Designing an antibody Fv against a BrnT family toxin

The target is a bacterial BrnT family toxin: MQFSSFQWDAGNWPKCGAHGLTKQEIEAVFHAGPGIAPDLKHSASEIRQIAVGRASNGRPVFIAFVLRRIDRMILVRPVSARYMHAKEAKRYETQSSNS

The starting Fv, with heavy (HC) and light (LC) chains each numbered sequentially: VH: EVQLVQSGAEVKKPGESLKISCKGSGYNFANYHIGWVRQMPGKGLEWMGIINPFDSATRYSPSFQGQVTISADKSITTAYLQWSSLKASDTAMYYCARIQFELLGSRIDLWGQGTLVTVSS VL: DIVMTQTPLSSPVTLGQPASISCRSSQSLDLLDLNTQLSWLQQRPGQPPRLLIYEASSRFSGVPDRFSGSGAGTDFTLKISRVEAEDVGVYYCMQLKQLTYTFGGGTKVEIK

Predicted structure:
Amino acid sequence: MQFSSFQWDAGNWPKCGAHGLTKQEIEAVFHAGPGIAPDLKHSASEIRQIAVGRASNGRPVFIAFVLRRIDRMILVRPVSARYMHAKEAKRYETQSSNS
Amino acid sequence: EVQLVQSGAEVKKPGESLKISCKGSGYNFANYHIGWVRQMPGKGLEWMGIINPFDSATRYSPSFQGQVTISADKSITTAYLQWSSLKASDTAMYYCARIQFELLGSRIDLWGQGTLVTVSS
Amino acid sequence: DIVMTQTPLSSPVTLGQPASISCRSSQSLDLLDLNTQLSWLQQRPGQPPRLLIYEASSRFSGVPDRFSGSGAGTDFTLKISRVEAEDVGVYYCMQLKQLTYTFGGGTKVEIK
């Protein structure tokens, strides 16, 4: 396991759930081994990353997040989460089926 | 086999346009980023920019912003590097590279063979 | 941009002897004080670069164990314990902590 747990506080919740994903759904994406990429559009002083995977209902999701270190723990801090739009989902499904 | 195969060498004149390609095969193309690296004759390596083929987002090195266009067509698993008007100073070897991102870091685990571009009058 | 400085520029080495290449970054390459975003690349004459070492000290698949990397923060070293003829080429350090990625200037390893 590359990370210890999740960081949730008033700074990112309920804001991160604004598009209908629960904390549990977001956390499940990270436990399932999501695709990881830098957020090329939002790089500033704190490095943002994008996780791409599936919610428990099988629908593809995007989750923007940062990593935080507290003591010896690495925490995933989600900052926004949403289901993919139809075009994005189509691209994701096609790529997931390529070997 | 997992590989990046680049288009062949080019001989061009100043002012001409050019689009060179980097085809990925043997892996899920949209799961990895593609970067472009320039090596001028007898010189070191220079980072030009990166593309995410999934959403076509790009980031350029400041020295190359506005000088080149990086694009991808994931339906044919190919990334591109493009000039609208070549200069003699664009003479170089150009490499594409595959970037693997993980939660706690990244690495370039695969390189194309290179495309030599020669621009001379 | 993070500036990467390599020394020496050239490292002539007798076959079977060790070589040591230094790389210094203008800022820390540590991510969360755990992972160091520093890679070492080898470019043999007439070939594309290839990955040798990632995360400062992890050897990439298929790389002989005579290659080792060390360091953290801003100071890094690549060592070749016993230089062989196929080790001739130019070696680059590269930071992958932040875009734009940057390379060191290269160190030419050659047989004397």
């Amino acid at each position: 396991m590359q990370f210890s747990s999740f960081q949730w506080d008033a700074g990112n919740w309920p804001k991160c759930g604004a598009h209908g994903l629960t904390k549990q759904e977001i956390e499940a994406v990270f436990h399932a081994g999501p695709g990881i990429a830098p957020d090329l559009k939002h790089s500033a002083s704190e490095i943002r990353q994008i996780a791409v995977g599936r919610a428990s209902n099988g629908r593809p999701v995007f989750i923007a997040f940062v990593l935080r270190r507290i003591d010896r723990m690495i925490l995933v801090r989600p900052v926004s989460a949403r289901y993919m739009h139809a075009k994005e989902a189509k691209r994701y499904e096609t790529q997931s089926s390529n070997s | 086999e997992v590989q990046l195969v680049q288009s062949g060498a080019e001989v061009k004149k100043p002012g001409e346009s050019l689009k060179i390609s980097c085809k990925g095969s043997g892996y899920n193309f949209a799961n990895y980023h593609i970067g472009w690296v320039r090596q001028m004759p007898g010189k070191g390596l220079e980072w030009m920019g990166i593309i995410n083929p999934f959403d076509s987002a790009t980031r350029y090195s400041p020295s190359f912003q506005g000088q080149v266009t990086i694009s991808a067509d994931k339906s044919i698993t190919t990334a591109y590097l493009q000039w609208s008007s070549l200069k003699a100073s664009d003479t170089a070897m150009y490499y594409c590279a595959r970037i693997q991102f993980e939660l706690l870091g990244s690495r370039i685990d695969l390189w194309g063979q290179g495309t030599l571009v020669t621009v001379s009058s | 941009d993070i500036v990467m400085t390599q020394t020496p520029l050239s490292s002539p080495v007798t076959l079977g002897q060790p070589a040591s290449i230094s790389c210094r970054s203008s800022q820390s390459l540590d991510l969360l004080d755990l992972n160091t975003q520093l890679s070492w690349l080898q470019q043999r004459p007439g070939q594309p670069p290839r990955l040798l070492i990632y995360e400062a000290s992890s050897r990439f698949s298929g790389v002989p164990d005579r290659f080792s990397g060390s360091g953290a923060g801003t100071d890094f070293t690549l060592k070749i314990s016993r230089v062989e003829a196929e080790d001739v080429g130019v070696y680059y350090c590269m930071q992958l902590k932040q875009l734009t990625y940057t390379f060191g200037g290269g160190t030419k390893v050659e047989i004397k």

Nothing here has been measured in an experiment, so all structures and effects on binding are computed predictions.

The first design makes HC A30->I/I50->V/E102->T, and predicted binding is stronger than at the start. HC I30 lies against target Q95 as the alanine did, HC V50 keeps the contact with target L40, and HC position 102 stays marginal. Elsewhere, HC R59 and HC L103 gain hydrogen bonds to target S43 and Q49, respectively. The interface may settle differently, but no single mutation can be credited. This design becomes the template, the best so far, on which the next is built and against which it is judged.

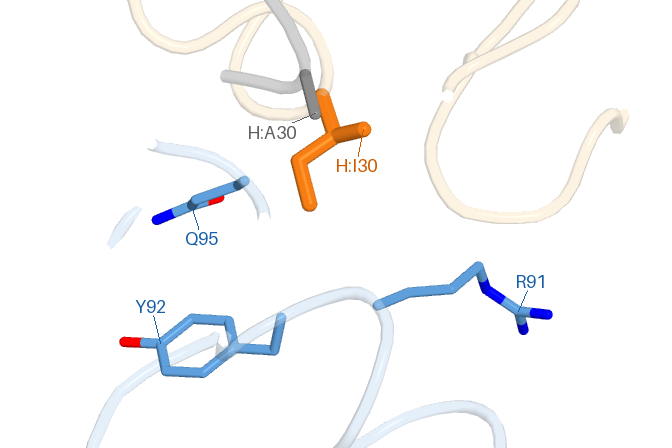
HC A30->I near target R91, Y92 and Q95, with the old side chain gray, the new one orange and target residues blue. Each close-up shows one of several predicted models, with close polar atoms joined by dashes; the text goes by what most predictions agree on, which may be fewer bonds.

HC N28->I with LC L99->P is predicted to impair binding. HC I28 extends from target Q95 to S96 and S99, while LC P99 trades target P38 for L40. The newly gained hydrogen bonds disappear, and HC F54 leaves target Y92. Those losses may outweigh whatever isoleucine gains on this polar stretch.

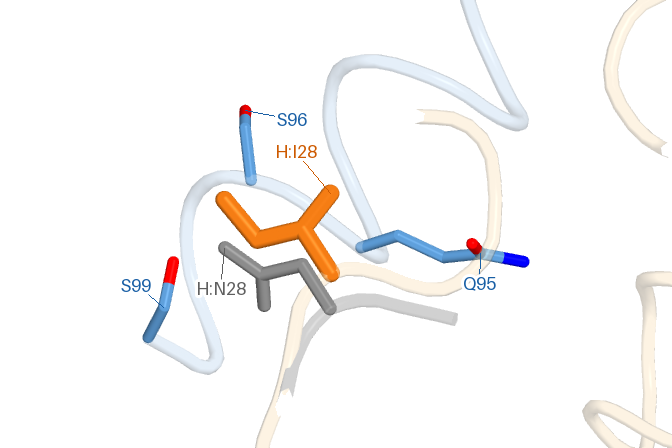
HC N28->I beside target Q95, S96 and S99.

With HC N31->Q/F101->V, predicted binding is much weaker. The complex cannot be modelled reliably, so there are no new contacts to read. In the template, HC N31 has no consistent partner, whereas HC F101 rests on target A37 and P38. Losing that ring is the likelier cause, though it is not isolated.

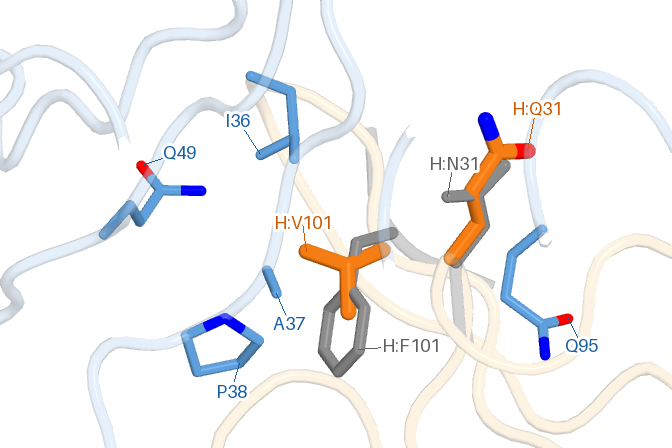
HC N31->Q/F101->V with target I36, A37, P38, Q49 and Q95.

HC N31->M with LC L31->Y is predicted to improve binding. Neither old residue holds a stable contact. Now HC M31 reaches target G35 and V52, and LC Y31 meets target L67. A flexible nonpolar chain and an aromatic ring plausibly cover hydrophobic surface that shorter residues miss. Both mutations enter the template.

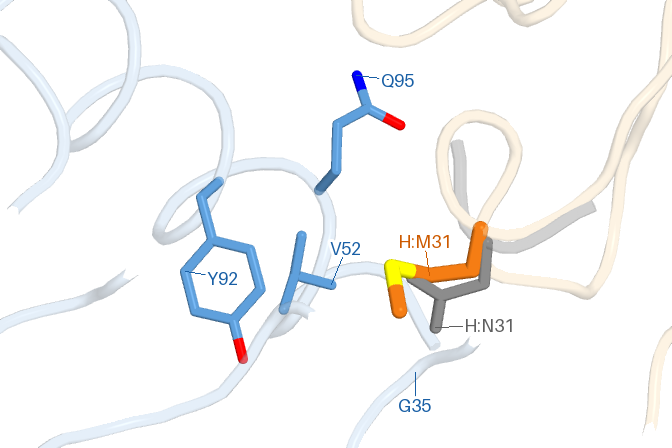
HC N31->M with target G35, V52, Y92 and Q95.

Next come HC V50->I and LC Y31->V, which weaken predicted binding. Either residue at HC position 50 touches target L40, but LC V31 falls short of target L67. HC H33 also loses target A37, and LC L99 loses target P38. As with the original leucine, a shorter side chain at LC position 31 seems to lack the reach. The template stands.

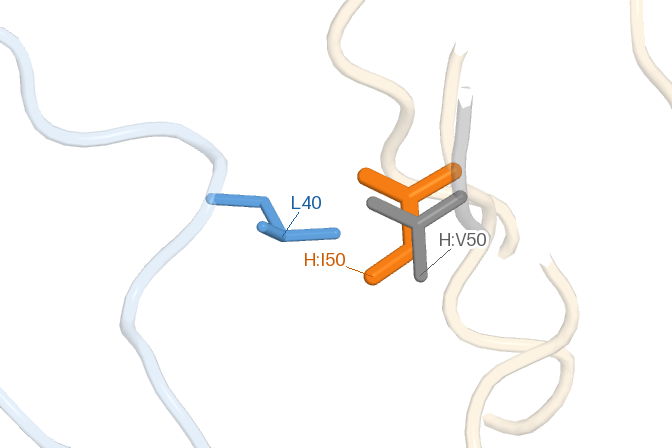
HC V50->I next to target L40.

For HC N28->D/F54->L, predicted binding is weaker. HC D28 hydrogen-bonds to target Q95 and S99, in place of the asparagine's bond to the Q95 backbone. HC L54 retains target F62 but gives up M84. Phenylalanine's broad face suits aromatic and methionine neighbors, which may explain the decline, although the new charge could also contribute.

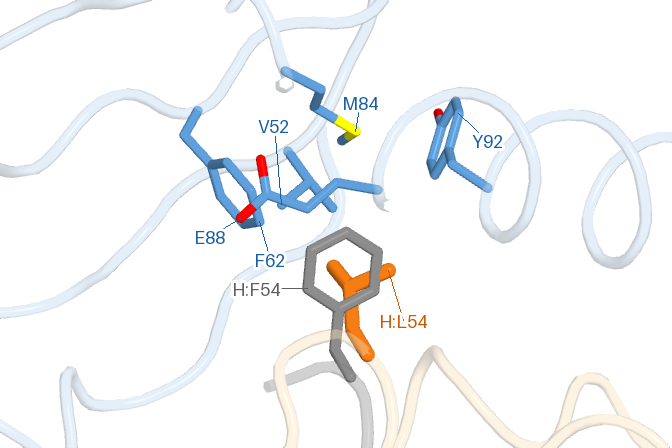
HC F54->L among target V52, F62, M84, E88 and Y92.

Pairing HC N28->S with LC L34->V strengthens predicted binding. HC S28 preserves the hydrogen bond to the target Q95 backbone with less packing. LC V34 keeps target I74 and releases target R69, against which LC D33 now packs. Trimming a neighbor may let that aspartate fit the arginine better, but the contacts offer no firm explanation. Both mutations are carried forward.

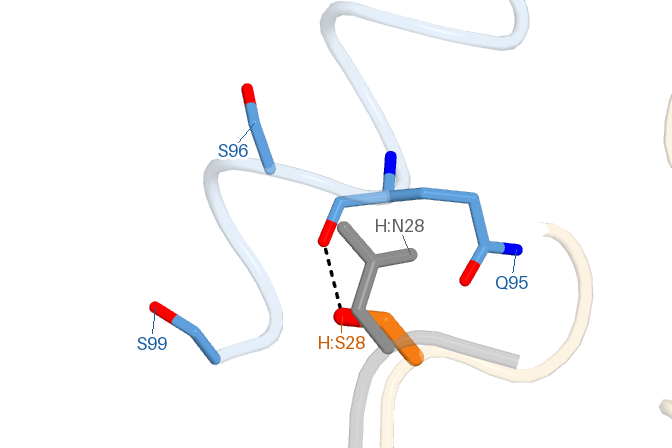
HC N28->S alongside target Q95, S96 and S99.

On its own, HC D55->I is predicted to improve binding. The aspartate has no steady partner, while the isoleucine joins HC F54 against target F62. A carboxylate is costly to strip of water beside an aromatic ring, so a hydrocarbon probably suits this spot better. HC K74 also sheds a close approach to the like-charged target R91 and gains a hydrogen bond to target Q95, though HC F54 and HC R59 lose hydrogen bonds. The template now includes HC I55.

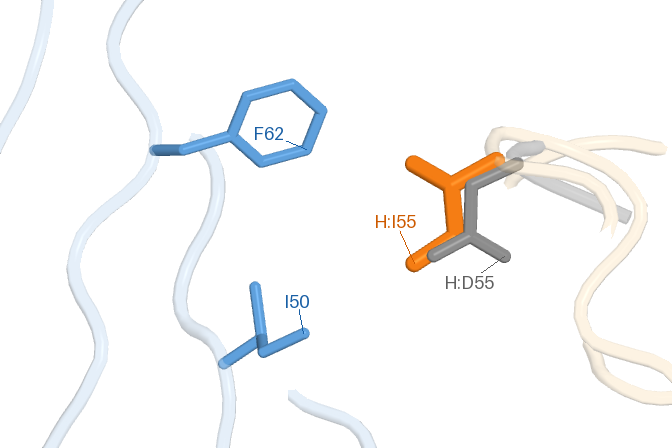
HC D55->I with target I50 and F62.

HC I51->R with LC L32->G makes predicted binding much weaker. HC position 51 only grazes target L40 in either form. LC L32, however, sits against target L67 and I74 and makes a backbone hydrogen bond to target R69, all of which glycine loses. Glycine may loosen the loop as well as remove hydrophobic surface, and the arginine could separately disturb the antibody's own packing.

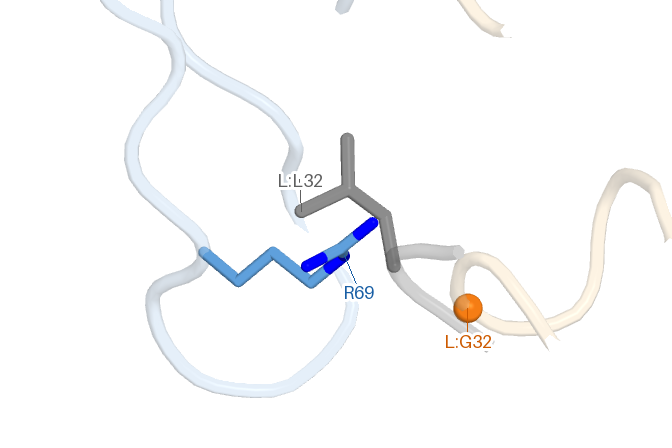
LC L32->G near target R69, with the old binder laid onto the new pose.

Combining HC F101->V/L104->D with LC L32->R is predicted to impair binding severely. No trustworthy binding arrangement emerges, leaving only the old contacts as a guide. The design removes the ring on target A37 and P38 and puts charges at positions near target L67. Any of these changes could disrupt nonpolar packing.

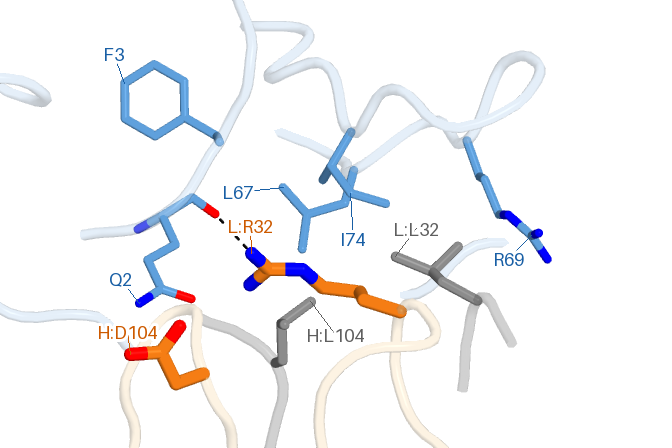
LC L32->R and HC L104->D with target Q2, F3, L67, R69 and I74.

After HC I51->L/F54->L, predicted binding is weaker. HC position 51 remains peripheral. HC F54 nestles among target V52, F62, M84, E88, R91 and Y92, of which leucine retains only F62. Both designs carrying HC L54 lose packing and fare worse, suggesting that this pocket favors the larger ring, although neither tests the mutation alone.

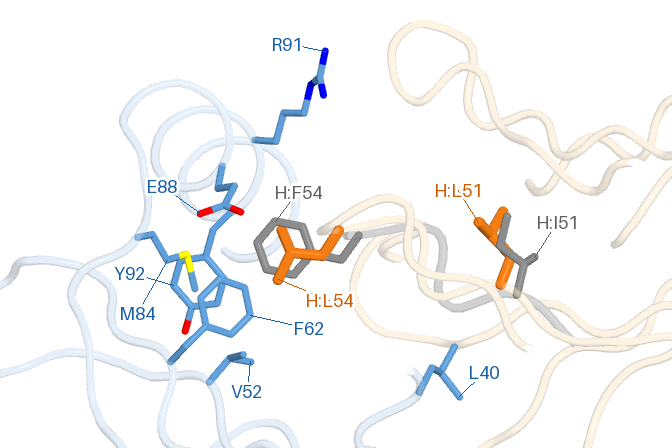
HC I51->L/F54->L with target L40, V52, F62, M84, E88, R91 and Y92.

HC S28->R/H33->P together with LC D33->E weakens predicted binding. HC R28 lies along target Q95 and S96 without the serine's hydrogen bond. HC P33 largely abandons the histidine's contacts with target A37, P38 and L40, and proline may also constrain the backbone. Since LC E33 preserves the salt bridge to target R69, the HC mutations are the likelier causes.

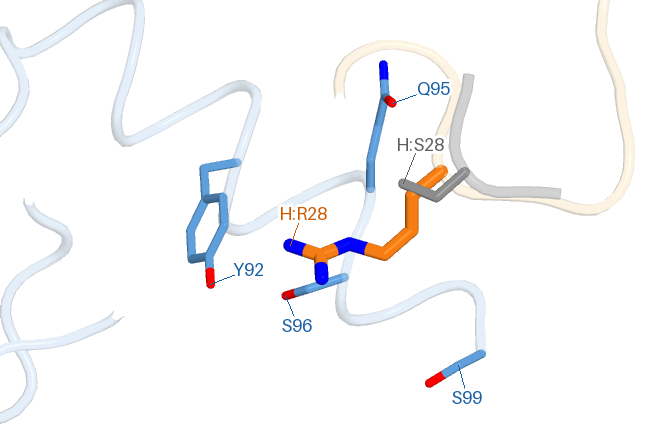
HC S28->R near target Y92, Q95, S96 and S99.

HC N52->W/A57->Y/R59->M leaves predicted binding about the same. HC N52 hardly meets the toxin, whereas tryptophan reaches target A37, I50 and V52. HC Y57 touches target L40 and K41 just as alanine does. HC M59 stays on target L40 but cannot donate the arginine's hydrogen bond to its backbone, and HC S28 loses its bond to target Q95. Added packing and lost polar contacts may cancel, and the template is unchanged.

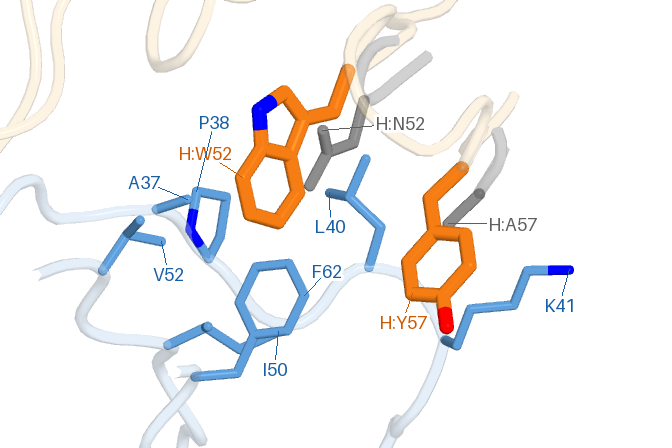
HC N52->W/A57->Y with target A37, P38, L40, K41, I50, V52 and F62.

With HC N52->I alone, predicted binding is much weaker. The isoleucine gains target A37 and P38, but HC H33 loses target P38, HC M31 loses target V52 and HC I30 loses target R91. Bulk alone is an unlikely explanation, since tryptophan is tolerated in the previous combination. Isoleucine's branching near the backbone may displace the neighboring loop, though the contacts do not fully explain so large a drop.

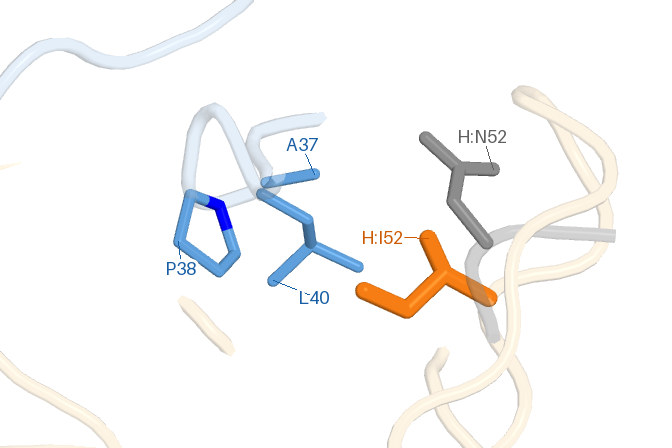
HC N52->I beside target A37, P38 and L40.

HC L103->F with LC D33->W/L99->K is predicted to impair binding greatly. The antibody's placement becomes too uncertain to interpret. In the template, HC L103 fits among target Q2, F3, F65 and L67, LC D33 pairs with target R69, and LC L99 touches target P38. Crowding, a lost salt bridge and a charge against nonpolar surface are all possible causes.

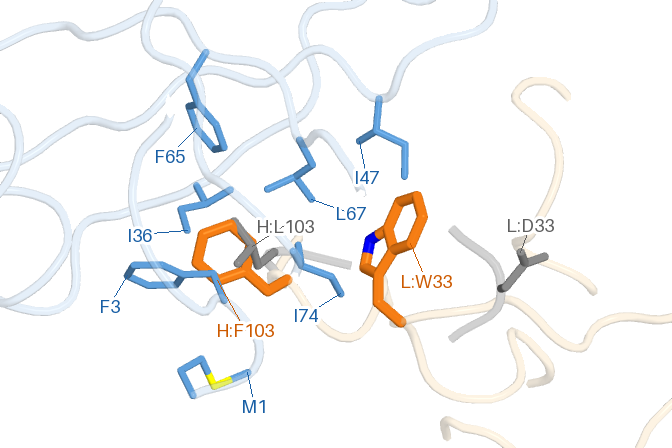
HC L103->F and LC D33->W with target M1, F3, I36, I47, F65, L67 and I74.

HC S28->N/I30->A restores the starting residues at these positions, and predicted binding is weaker. HC N28 shifts to target N98 and S99, losing the bond to the Q95 backbone. HC A30 only brushes target Q95, where isoleucine covers both R91 and Q95. HC K74 again sits close to the like-charged target R91. The serine and isoleucine together appear to seat the loop against this target helix.

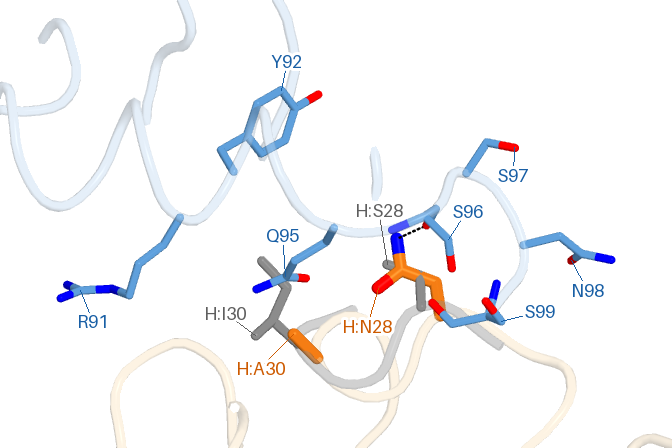
HC S28->N/I30->A with target R91, Y92 and Q95 through S99.

HC F101->N with LC L32->K is predicted to impair binding. HC N101 still touches target A37 and P38. LC K32 keeps the leucine's contacts and adds a hydrogen bond to the target L67 backbone, while HC A57 loses target L40. The contacts explain little, but burying polar groups against nonpolar surface may cost more than a new bond repays. Neither mutation is kept.

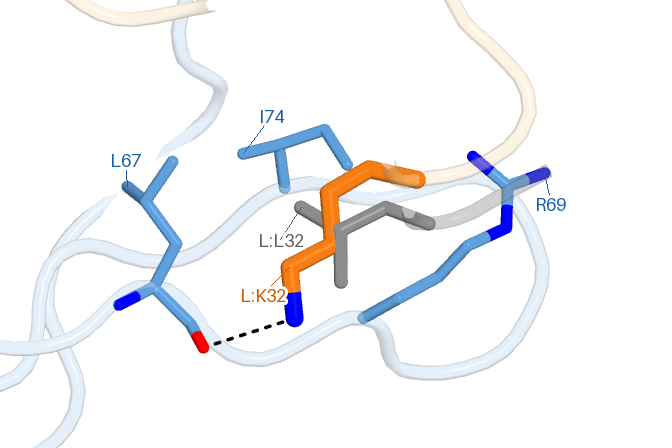
LC L32->K with target L67, R69 and I74.

The best design overall is the template established by HC D55->I, with much stronger predicted binding than the start. It carries HC N28->S/A30->I/N31->M/I50->V/D55->I/E102->T and LC L31->Y/L34->V.

Its sequence is: VH: EVQLVQSGAEVKKPGESLKISCKGSGYSFIMYHIGWVRQMPGKGLEWMGVINPFISATRYSPSFQGQVTISADKSITTAYLQWSSLKASDTAMYYCARIQFTLLGSRIDLWGQGTLVTVSS VL: DIVMTQTPLSSPVTLGQPASISCRSSQSLDYLDVNTQLSWLQQRPGQPPRLLIYEASSRFSGVPDRFSGSGAGTDFTLKISRVEAEDVGVYYCMQLKQLTYTFGGGTKVEIK

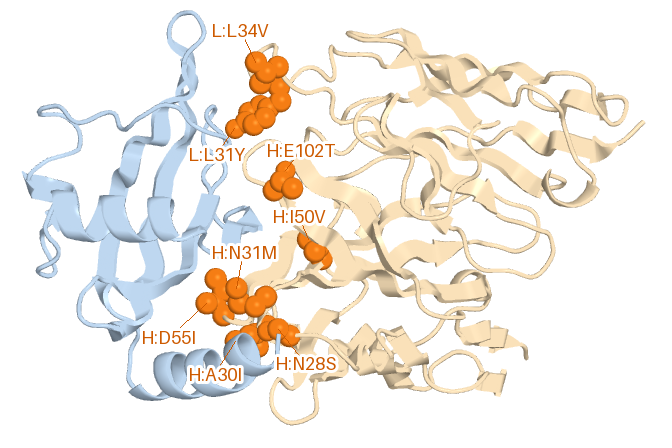
The whole final complex, with the target pale blue, the binder pale orange and side chains that differ from the start as orange spheres.

Against this toxin, the predictions favor well-fitted nonpolar side chains. They point to an aromatic ring at HC 54 in the pocket around target F62, M84 and Y92, with isoleucine beside it at HC 55, the only gain traced to a single mutation. The target stretch from A37 to L40 is covered by HC H33, HC V50, HC F101 and LC L99, and the patch around target L67 by HC L103, LC Y31 and LC L32. Isoleucine at HC 30 and methionine at HC 31 extend the packing to target R91 and V52.

The favored polar residues have specific partners: a small serine at HC 28 for the target Q95 backbone, arginine at HC 59 for the target L40 backbone, and an acid at LC 33 for target R69. The predictions argue directly against isoleucine at HC 52. Less certainly, because the mutations come in combinations, they disfavor shrinking HC F54, HC F101 or LC Y31, putting glycine or a positive charge at LC 32, introducing proline at HC 33 or LC 99, and placing bulky aromatics at HC 103 and LC 33.